The target was a YbaK/aminoacyl-tRNA synthetase-associated domain-containing protein from Chloroflexota.

Target sequence: MSIPGYDENLRLLQESGVPFAIHEHEPYTNHQEMGDKLPFPIEALLKTIAFRVKDSFWILAGIRAPDRADYKKLATLFGIKRGDIVAGSPEEILSDLGQEIGGVGPLSCHENVKVVIDQNLLPLGKVYCGMGRRDITLEIQLNDLLKIANAQVELIVK

Starting minibinder sequence: MEEYERAKKIFEEAFERAVKEFKERNPNLDKEKLKKVIKALKKVFDYLIDSGVLDYDIFVDRLANKLAEEFDDLDDEIYYLFKDAYYSVYSER

Structure prediction before any mutation:
């Protein structure tokens, strides 16, 4: 099945020339399941949450798997009200980002998408994250990911 | 839809366990506040189930943050109670 955002992100990675690996697996519904079945530590998981800002732009927030996103910090960072940050539906994420909910990664080729990576991920070298499909995990060096995503690095967890 | 129904069953059992544990841990909470908290929790839970969210990390994030809009003194407790309940139910499979 074609997932346009995944295809775009794969092309972006290939054109970048950085080393990366793609891991195919069954879709997972939580990071514990992924950690149990894939050969990498749960601490290296970068989970991505897609936030829609009131028909304006998207935020792709990358945080450590056990951490909790802080909506107040995100609102302050972007100069918006907390109430303007809403949950994107599965349909909106697919149509606007070309990505499957549950497989969202911190990469997008789209203009109205802002990527923020939580500073607590900085000690990691290699990370494992989504890139648009629920059955695919991207393995990449965090510093390369930050550059390719044009990511801001901020404290965005509670 | 088999994946959705499986996830829904786990979330439903986790929700029941989390609410029960919340009541047990807060025996001195005002009865009217408790009633309001559980009502708000159920409303948000049902909304998330109906929206088709299958991913636990997204589900619990949205559940706790919606509760924080009315009860910002309880959202962390609910987050961790639901997390504990979810992984308990999940591990029984």
């Amino acid at each position: 099945m074609s997932i346009p955002g995944y295809d775009e992100n794969l092309r972006l990675l290939q054109e970048s020339g950085v080393p990366f690996a793609i891991h195919e697996h069954e879709p997972y519904t939580n990071h514990q399941e992924m950690g149990d079945k894939l050969p990498f530590p749960i601490e290296a998981l970068l989970k991505t949450i897609a936030f829609r800002v009131k028909d304006s732009f998207w935020i792709l927030a990358g945080i450590r798997a056990p951490d909790r996103a802080d909506y107040k910090k995100l609102a302050t960072l972007f100069g918006i009200k907390r109430g303007d940050i809403v949950a994107g539906s599965p349909e909106e994420i697919l149509s606007d980002l070309g990505q499957e909910i549950g497989g969202v990664g911190p990469l997008s080729c789209h203009e109205n998408v802002k990527v923020v990576i939580d500073q607590n991920l900085l000690p990691l070298g290699k990370v494992y994250c989504g890139m648009g499909r629920r059955d695919i995990t991207l393995e990449i060096q965090l510093n390369d990911l930050l550059k390719i995503a044009n990511a801001q690095v901020e404290l965005i967890v509670k | 839809m088999e994946e959705y129904e499986r996830a829904k069953k786990i979330f439903e059992e986790a929700f029941e366990r989390a609410v029960k544990e919340f009541k047990e841990r807060n025996p001195n909470l005002d009865k009217e506040k408790l009633k309001k908290v559980i009502k708000a929790l159920k409303k948000v839970f049902d909304y998330l189930i109906d929206s088709g969210v299958l991913d636990y990390d997204i589900f619990v994030d949205r559940l706790a943050n919606k509760l924080a809009e009315e009860f910002d003194d309880l959202d962390d407790e609910i987050y961790y109670l639901f997390k504990d309940a979810y992984y308990s139910v999940y591990s029984e499979r």

All structures and effects on binding are estimates from a prediction model, and none was measured.

## Design 1

Following swaps of E to A at position 3 and D to P at position 75, the binder was predicted to bind far more weakly than the starting baseline. Binder E3 had formed a salt bridge with target R134, and binder D75 with target R68 and K158. The variant could not be placed reliably on the target. Lost charge pairing or proline distorting helix 4 could explain this, but the swaps were not tested separately.

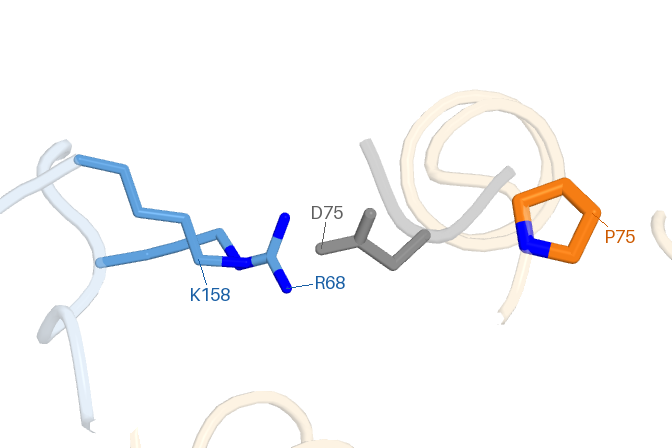
D to P at position 75 is shown with target R68 and K158, with the old side chain gray, the new one orange and target residues blue. Each close-up shows one of several predicted models, with close polar atoms joined by dashes; the description keeps to bonds found in a majority of the models.

## Design 2

With D to Y at position 55 and Y to L at position 79, the binder was expected to bind much worse. Binder D55, in a loop, had rested against target G102, and binder Y79 against target R68. No dependable arrangement emerged. The new ring may have crowded the loop, or leucine may have offered the arginine a poorer surface.

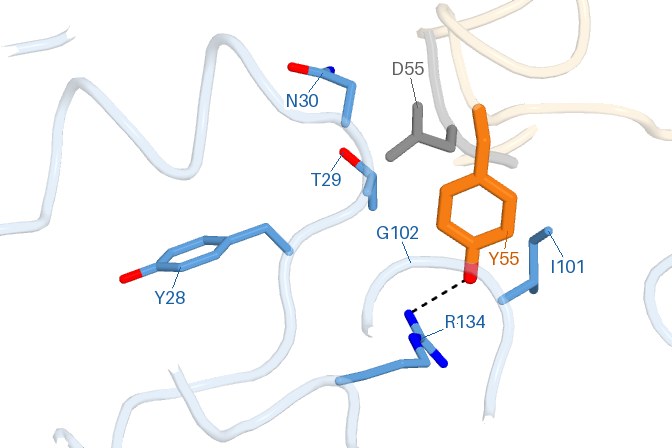
D to Y at position 55 is shown with target T29, I101, G102 and R134.

## Design 3

A single swap, D to E at position 57, greatly worsened predicted binding. Binder D57, in helix 3, had contacted target H31 and K47, hydrogen bonding to the first and pairing with the charge of the second. The variant's placement was uncertain. Since glutamate keeps the charge and adds one methylene group, this position appeared sensitive to side-chain length.

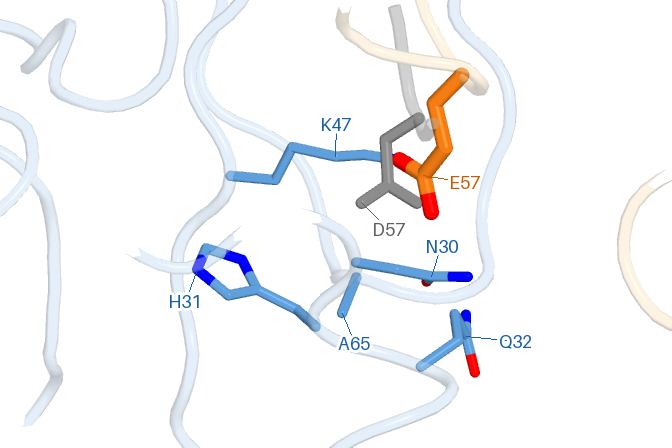
D to E at position 57 is shown with target N30, H31, Q32 and K47.

## Design 4

As a result of L to P at position 54 and A to V at position 68, computed affinity fell sharply. Binder L54 had only grazed target T29 and R134, as had binder A68 with target R82. These faint contacts explained little, and the variant gave no trustworthy complex. Proline might have restricted the loop, or the branched valine might have disturbed helix 3.

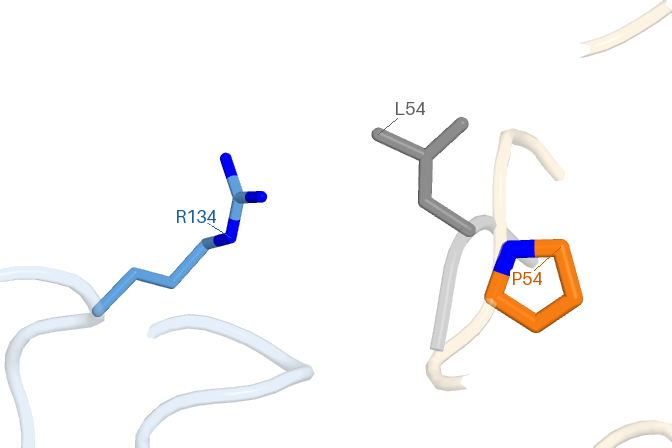
L to P at position 54 is overlaid on the baseline pose, with target R134.

## Design 5

Swapping Y to L at position 86 weakened modelled affinity. Binder Y86, in helix 4, had lain against target N30 and hydrogen bonded to it, whereas the variant had no well-defined binding mode. Leucine lacks both the flat ring and the hydroxyl, either of which may suit the asparagine. The starting sequence remained the baseline.

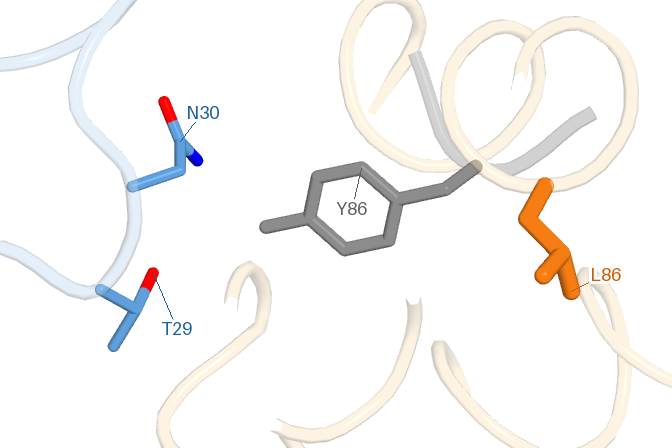
Y to L at position 86 is overlaid on the baseline pose, with target T29 and N30.

## Design 6

The variant with S to K at position 51 and L to V at position 54 was predicted to bind more strongly. At position 51 in helix 2, serine had barely reached target P90, whereas lysine formed a salt bridge with target E91. In the adjoining loop, binder V54 settled against target T29, which leucine had only brushed.

Binder E3 and Y90 also gained contact with target T29 and N30, respectively, while binder N65 lost a backbone hydrogen bond to target R82. The new charge pair, the closer loop fit or both could have supplied the gain. Both swaps entered the baseline.

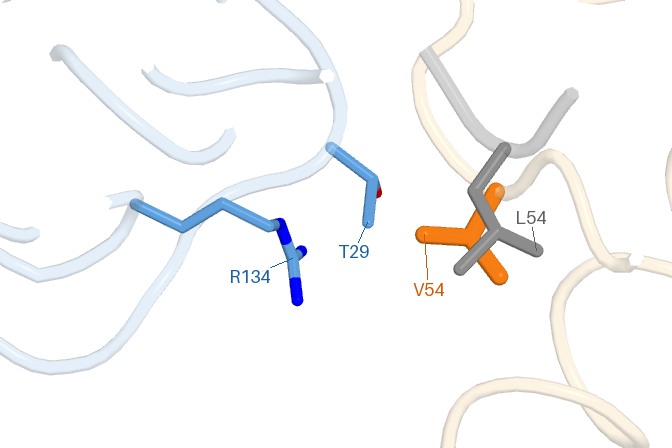
L to V at position 54 is shown with target T29 and R134.

## Design 7

Following D to E at position 72, the binder bound more strongly in the model. Binder D72, in helix 4, had formed a salt bridge with target K72, yet the glutamate hardly touched that lysine. Elsewhere, binder K51 gained packing against target E91. The contacts did not clearly explain the improvement. The swap was carried forward.

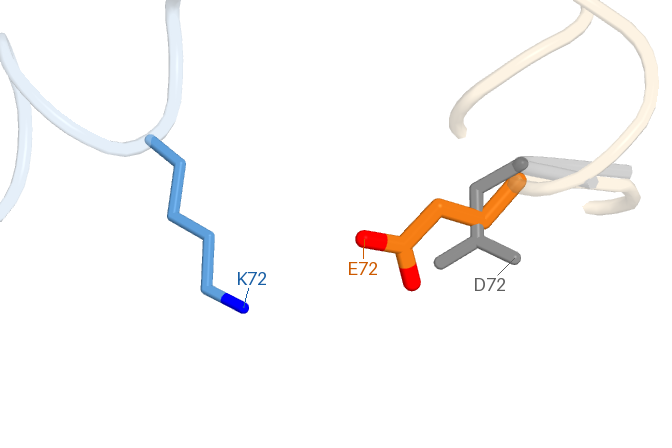
D to E at position 72 is shown with target K72.

## Design 8

Once Y to K at position 47 and D to E at position 61 were made, the binder was expected to bind far better. At binder position 47, tyrosine had skimmed target S89, and lysine found no lasting partner. Binder D61 had hydrogen bonded to target Y71. The glutamate kept that bond, packed against target Y71 and R68, and added a salt bridge with the arginine.

Nearby, binder D55 and D57 gained packing against target I101 and K47, respectively. Binder D57 lost its hydrogen bond to target H31, binder R62 lost its packing against target A87 and its bond to the G88 backbone, and binder E3 came near the like-charged target E33. The longer reach of binder E61 was a plausible source of the gain, although neither swap was isolated. Both joined the baseline.

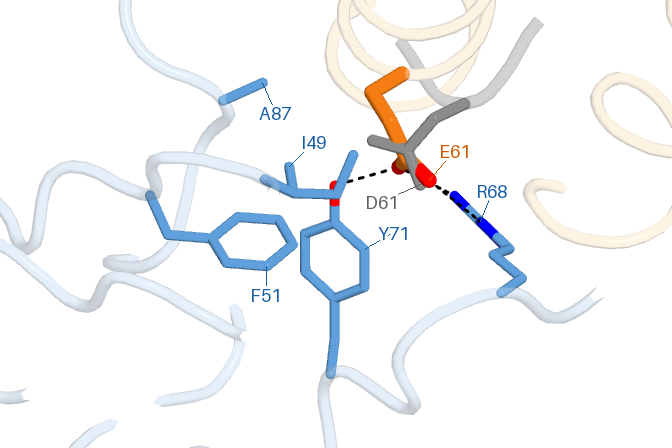
D to E at position 61 is shown with target I49, R68 and Y71.

## Design 9

Together, Y to F at position 56 and D to E at position 57 greatly worsened predicted binding. Binder F56 kept the tyrosine's main-chain hydrogen bond with target T29 but not its contact with target N30. Binder E57 lay against target H31, giving up the aspartate's packing against target I49 and K47 and its salt bridge with that lysine. The binder shifted, and its K51 separated from target E91. This agreed with the length preference inferred from design 3, although the missing hydroxyl at position 56 may also have mattered.

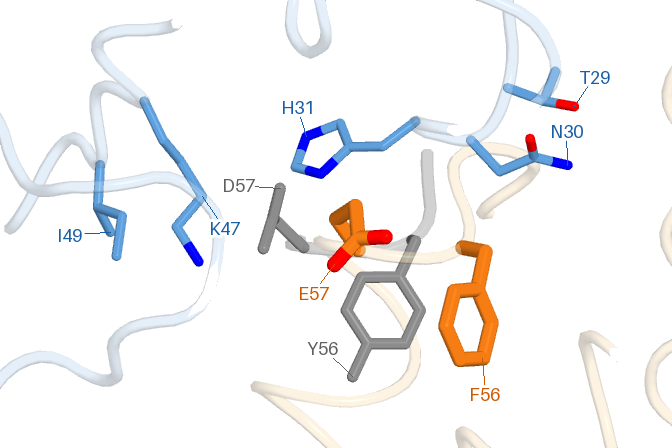
D to E at position 57 and Y to F at position 56 are shown with target T29, N30, H31, K47 and I49.

## Design 10

As a result of R to Y at position 62, computed affinity dropped steeply. Binder R62, in helix 3, had hydrogen bonded to the backbone of target A87 and contacted target S89, whereas tyrosine only packed against the alanine. Binder K51 again lost target E91. Gains elsewhere, including a salt bridge from binder D75 to target K158, did not compensate. A flexible hydrogen-bond donor probably suited this stretch of target backbone better than a rigid ring.

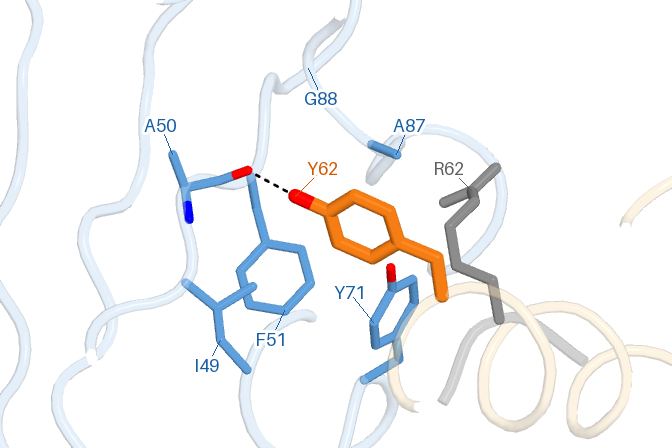
R to Y at position 62 is shown with target Y71, A87 and G88, with the baseline binder overlaid on the new pose.

## Design 11

Swapping V to L at position 53 and Y to F at position 86 greatly weakened modelled affinity. At binder position 53, both residues rested against target P90. Binder F86, however, lost the tyrosine's hydrogen bond and packing with target N30 and made no stable contact. The binder moved, breaking its link to target E91 while gaining contacts with target Y71, K72 and R82. Taken with design 5, this suggested that the hydroxyl of binder Y86 mattered, though an effect of the larger residue at position 53 could not be excluded.

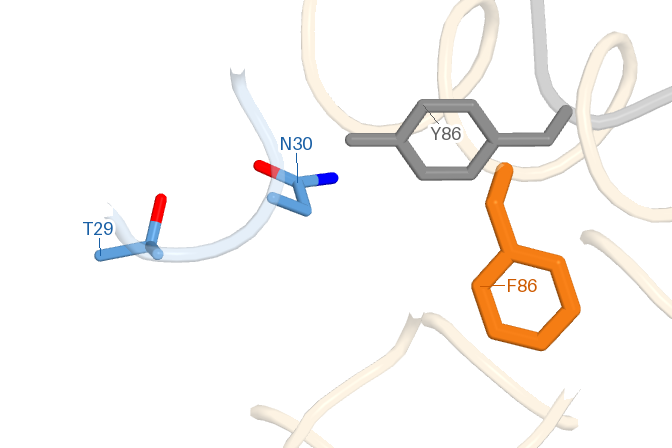
Y to F at position 86 is shown with target T29 and N30.

## Design 12

The variant with K to H at position 51 and Y to R at position 87 was predicted to bind much less strongly. Binder H51 traded the lysine's salt bridge with target E91 for contact with target P90 and a backbone hydrogen bond to target R134. Binder Y87 had packed against target N30 and Q32 and hydrogen bonded to target H31, but arginine held none of these.

In the shifted complex, binder K47 took over the pairing with target E91, while binder D55 and D57 lost some packing. Removing the tyrosine ring may have loosened helix 4, but the two swaps' effects could not be separated.

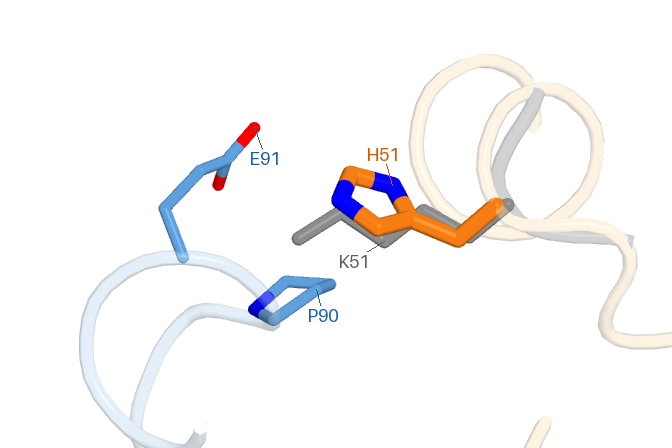
K to H at position 51 is shown with target P90 and E91, with the baseline binder overlaid on the new pose.

## Design 13

Following D to E at position 57 and E to K at position 69, predicted binding was far weaker. Here binder E57 retained the aspartate's contacts with target K47 and I49, and neither residue at binder position 69 engaged the target consistently. The losses lay elsewhere: binder E61 stopped packing against target R68, and binder E72 lost the packing and salt bridge it made with target R82 in the baseline. The longer acid may have nudged helix 3, or the charge reversal may have been unfavorable near this basic surface.

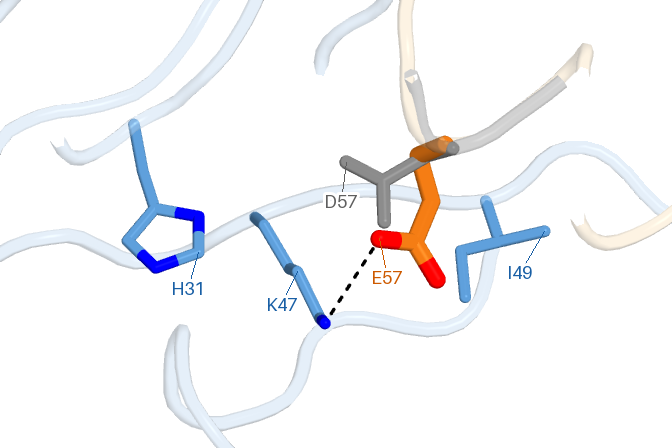
D to E at position 57 is shown with target H31, K47 and I49.

## Design 14

With D to H at position 55 and Y to W at position 90, the binder was expected to bind much worse. Binder H55 kept contact with target I101 and G102 and added a hydrogen bond to the isoleucine's backbone. Binder W90, like the tyrosine, lay against target Q32 and E33. These local contacts did not explain the decline. Binder D57 and E61 lost packing against target I49 and R68, respectively, so the bulkier residues may have unsettled helix 3 indirectly.

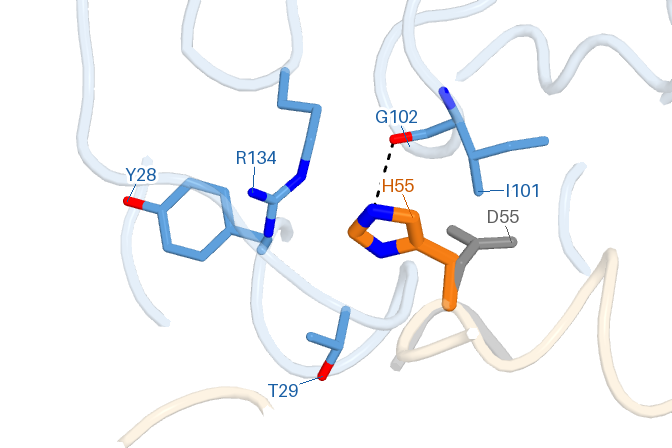
D to H at position 55 is shown with target T29, I101, G102 and R134.

## Design 15

The pair D to E at position 76 and Y to V at position 90 greatly worsened computed binding. Binder D76 had formed salt bridges with target R68 and K158, and binder Y90 had covered target Q32 and E33. The model could not position the variant with confidence. Altered salt-bridge geometry and loss of the broad aromatic surface were both plausible causes.

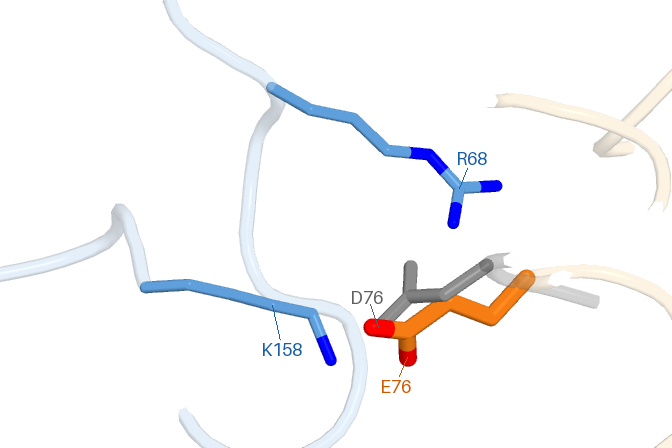
D to E at position 76 is overlaid on the baseline pose, with target R68 and K158.

## What the predictions favored

Design 8 was the best overall, with far better predicted binding than the start. It carried S to K at position 51, L to V at position 54, D to E at position 72, Y to K at position 47 and D to E at position 61.

Final sequence: MEEYERAKKIFEEAFERAVKEFKERNPNLDKEKLKKVIKALKKVFDKLIDKGVVDYDIFVERLANKLAEEFEDLDDEIYYLFKDAYYSVYSER

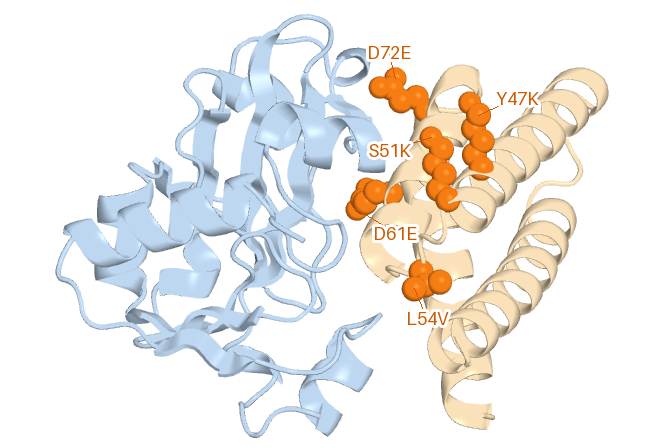
The final complex is shown with the target pale blue, the binder pale orange and side chains that differ from the start as orange spheres.

The predictions favored acidic side chains facing the target's basic residues: binder D57 against target K47, and binder E61, E72, D75 and D76 against target R68, R82 and K158. The preferred length depended on the site, with aspartate at position 57 and glutamate at 72 and probably at 61.

Along target N30 to E33, they favored tyrosines at binder positions 56, 86, 87 and 90, with the clearest evidence at 86. They also favored binder R62 as a donor to the target backbone, K51 opposite target E91, and a compact loop of V53, V54 and D55 against target P90, T29, I101 and G102.

Single swaps argued against lengthening binder D57, putting tyrosine at position 62 or putting leucine at 86. Paired swaps argued, less certainly, against prolines at positions 54 and 75, rings at 55, a longer acid at 76 and replacing the other interface tyrosines.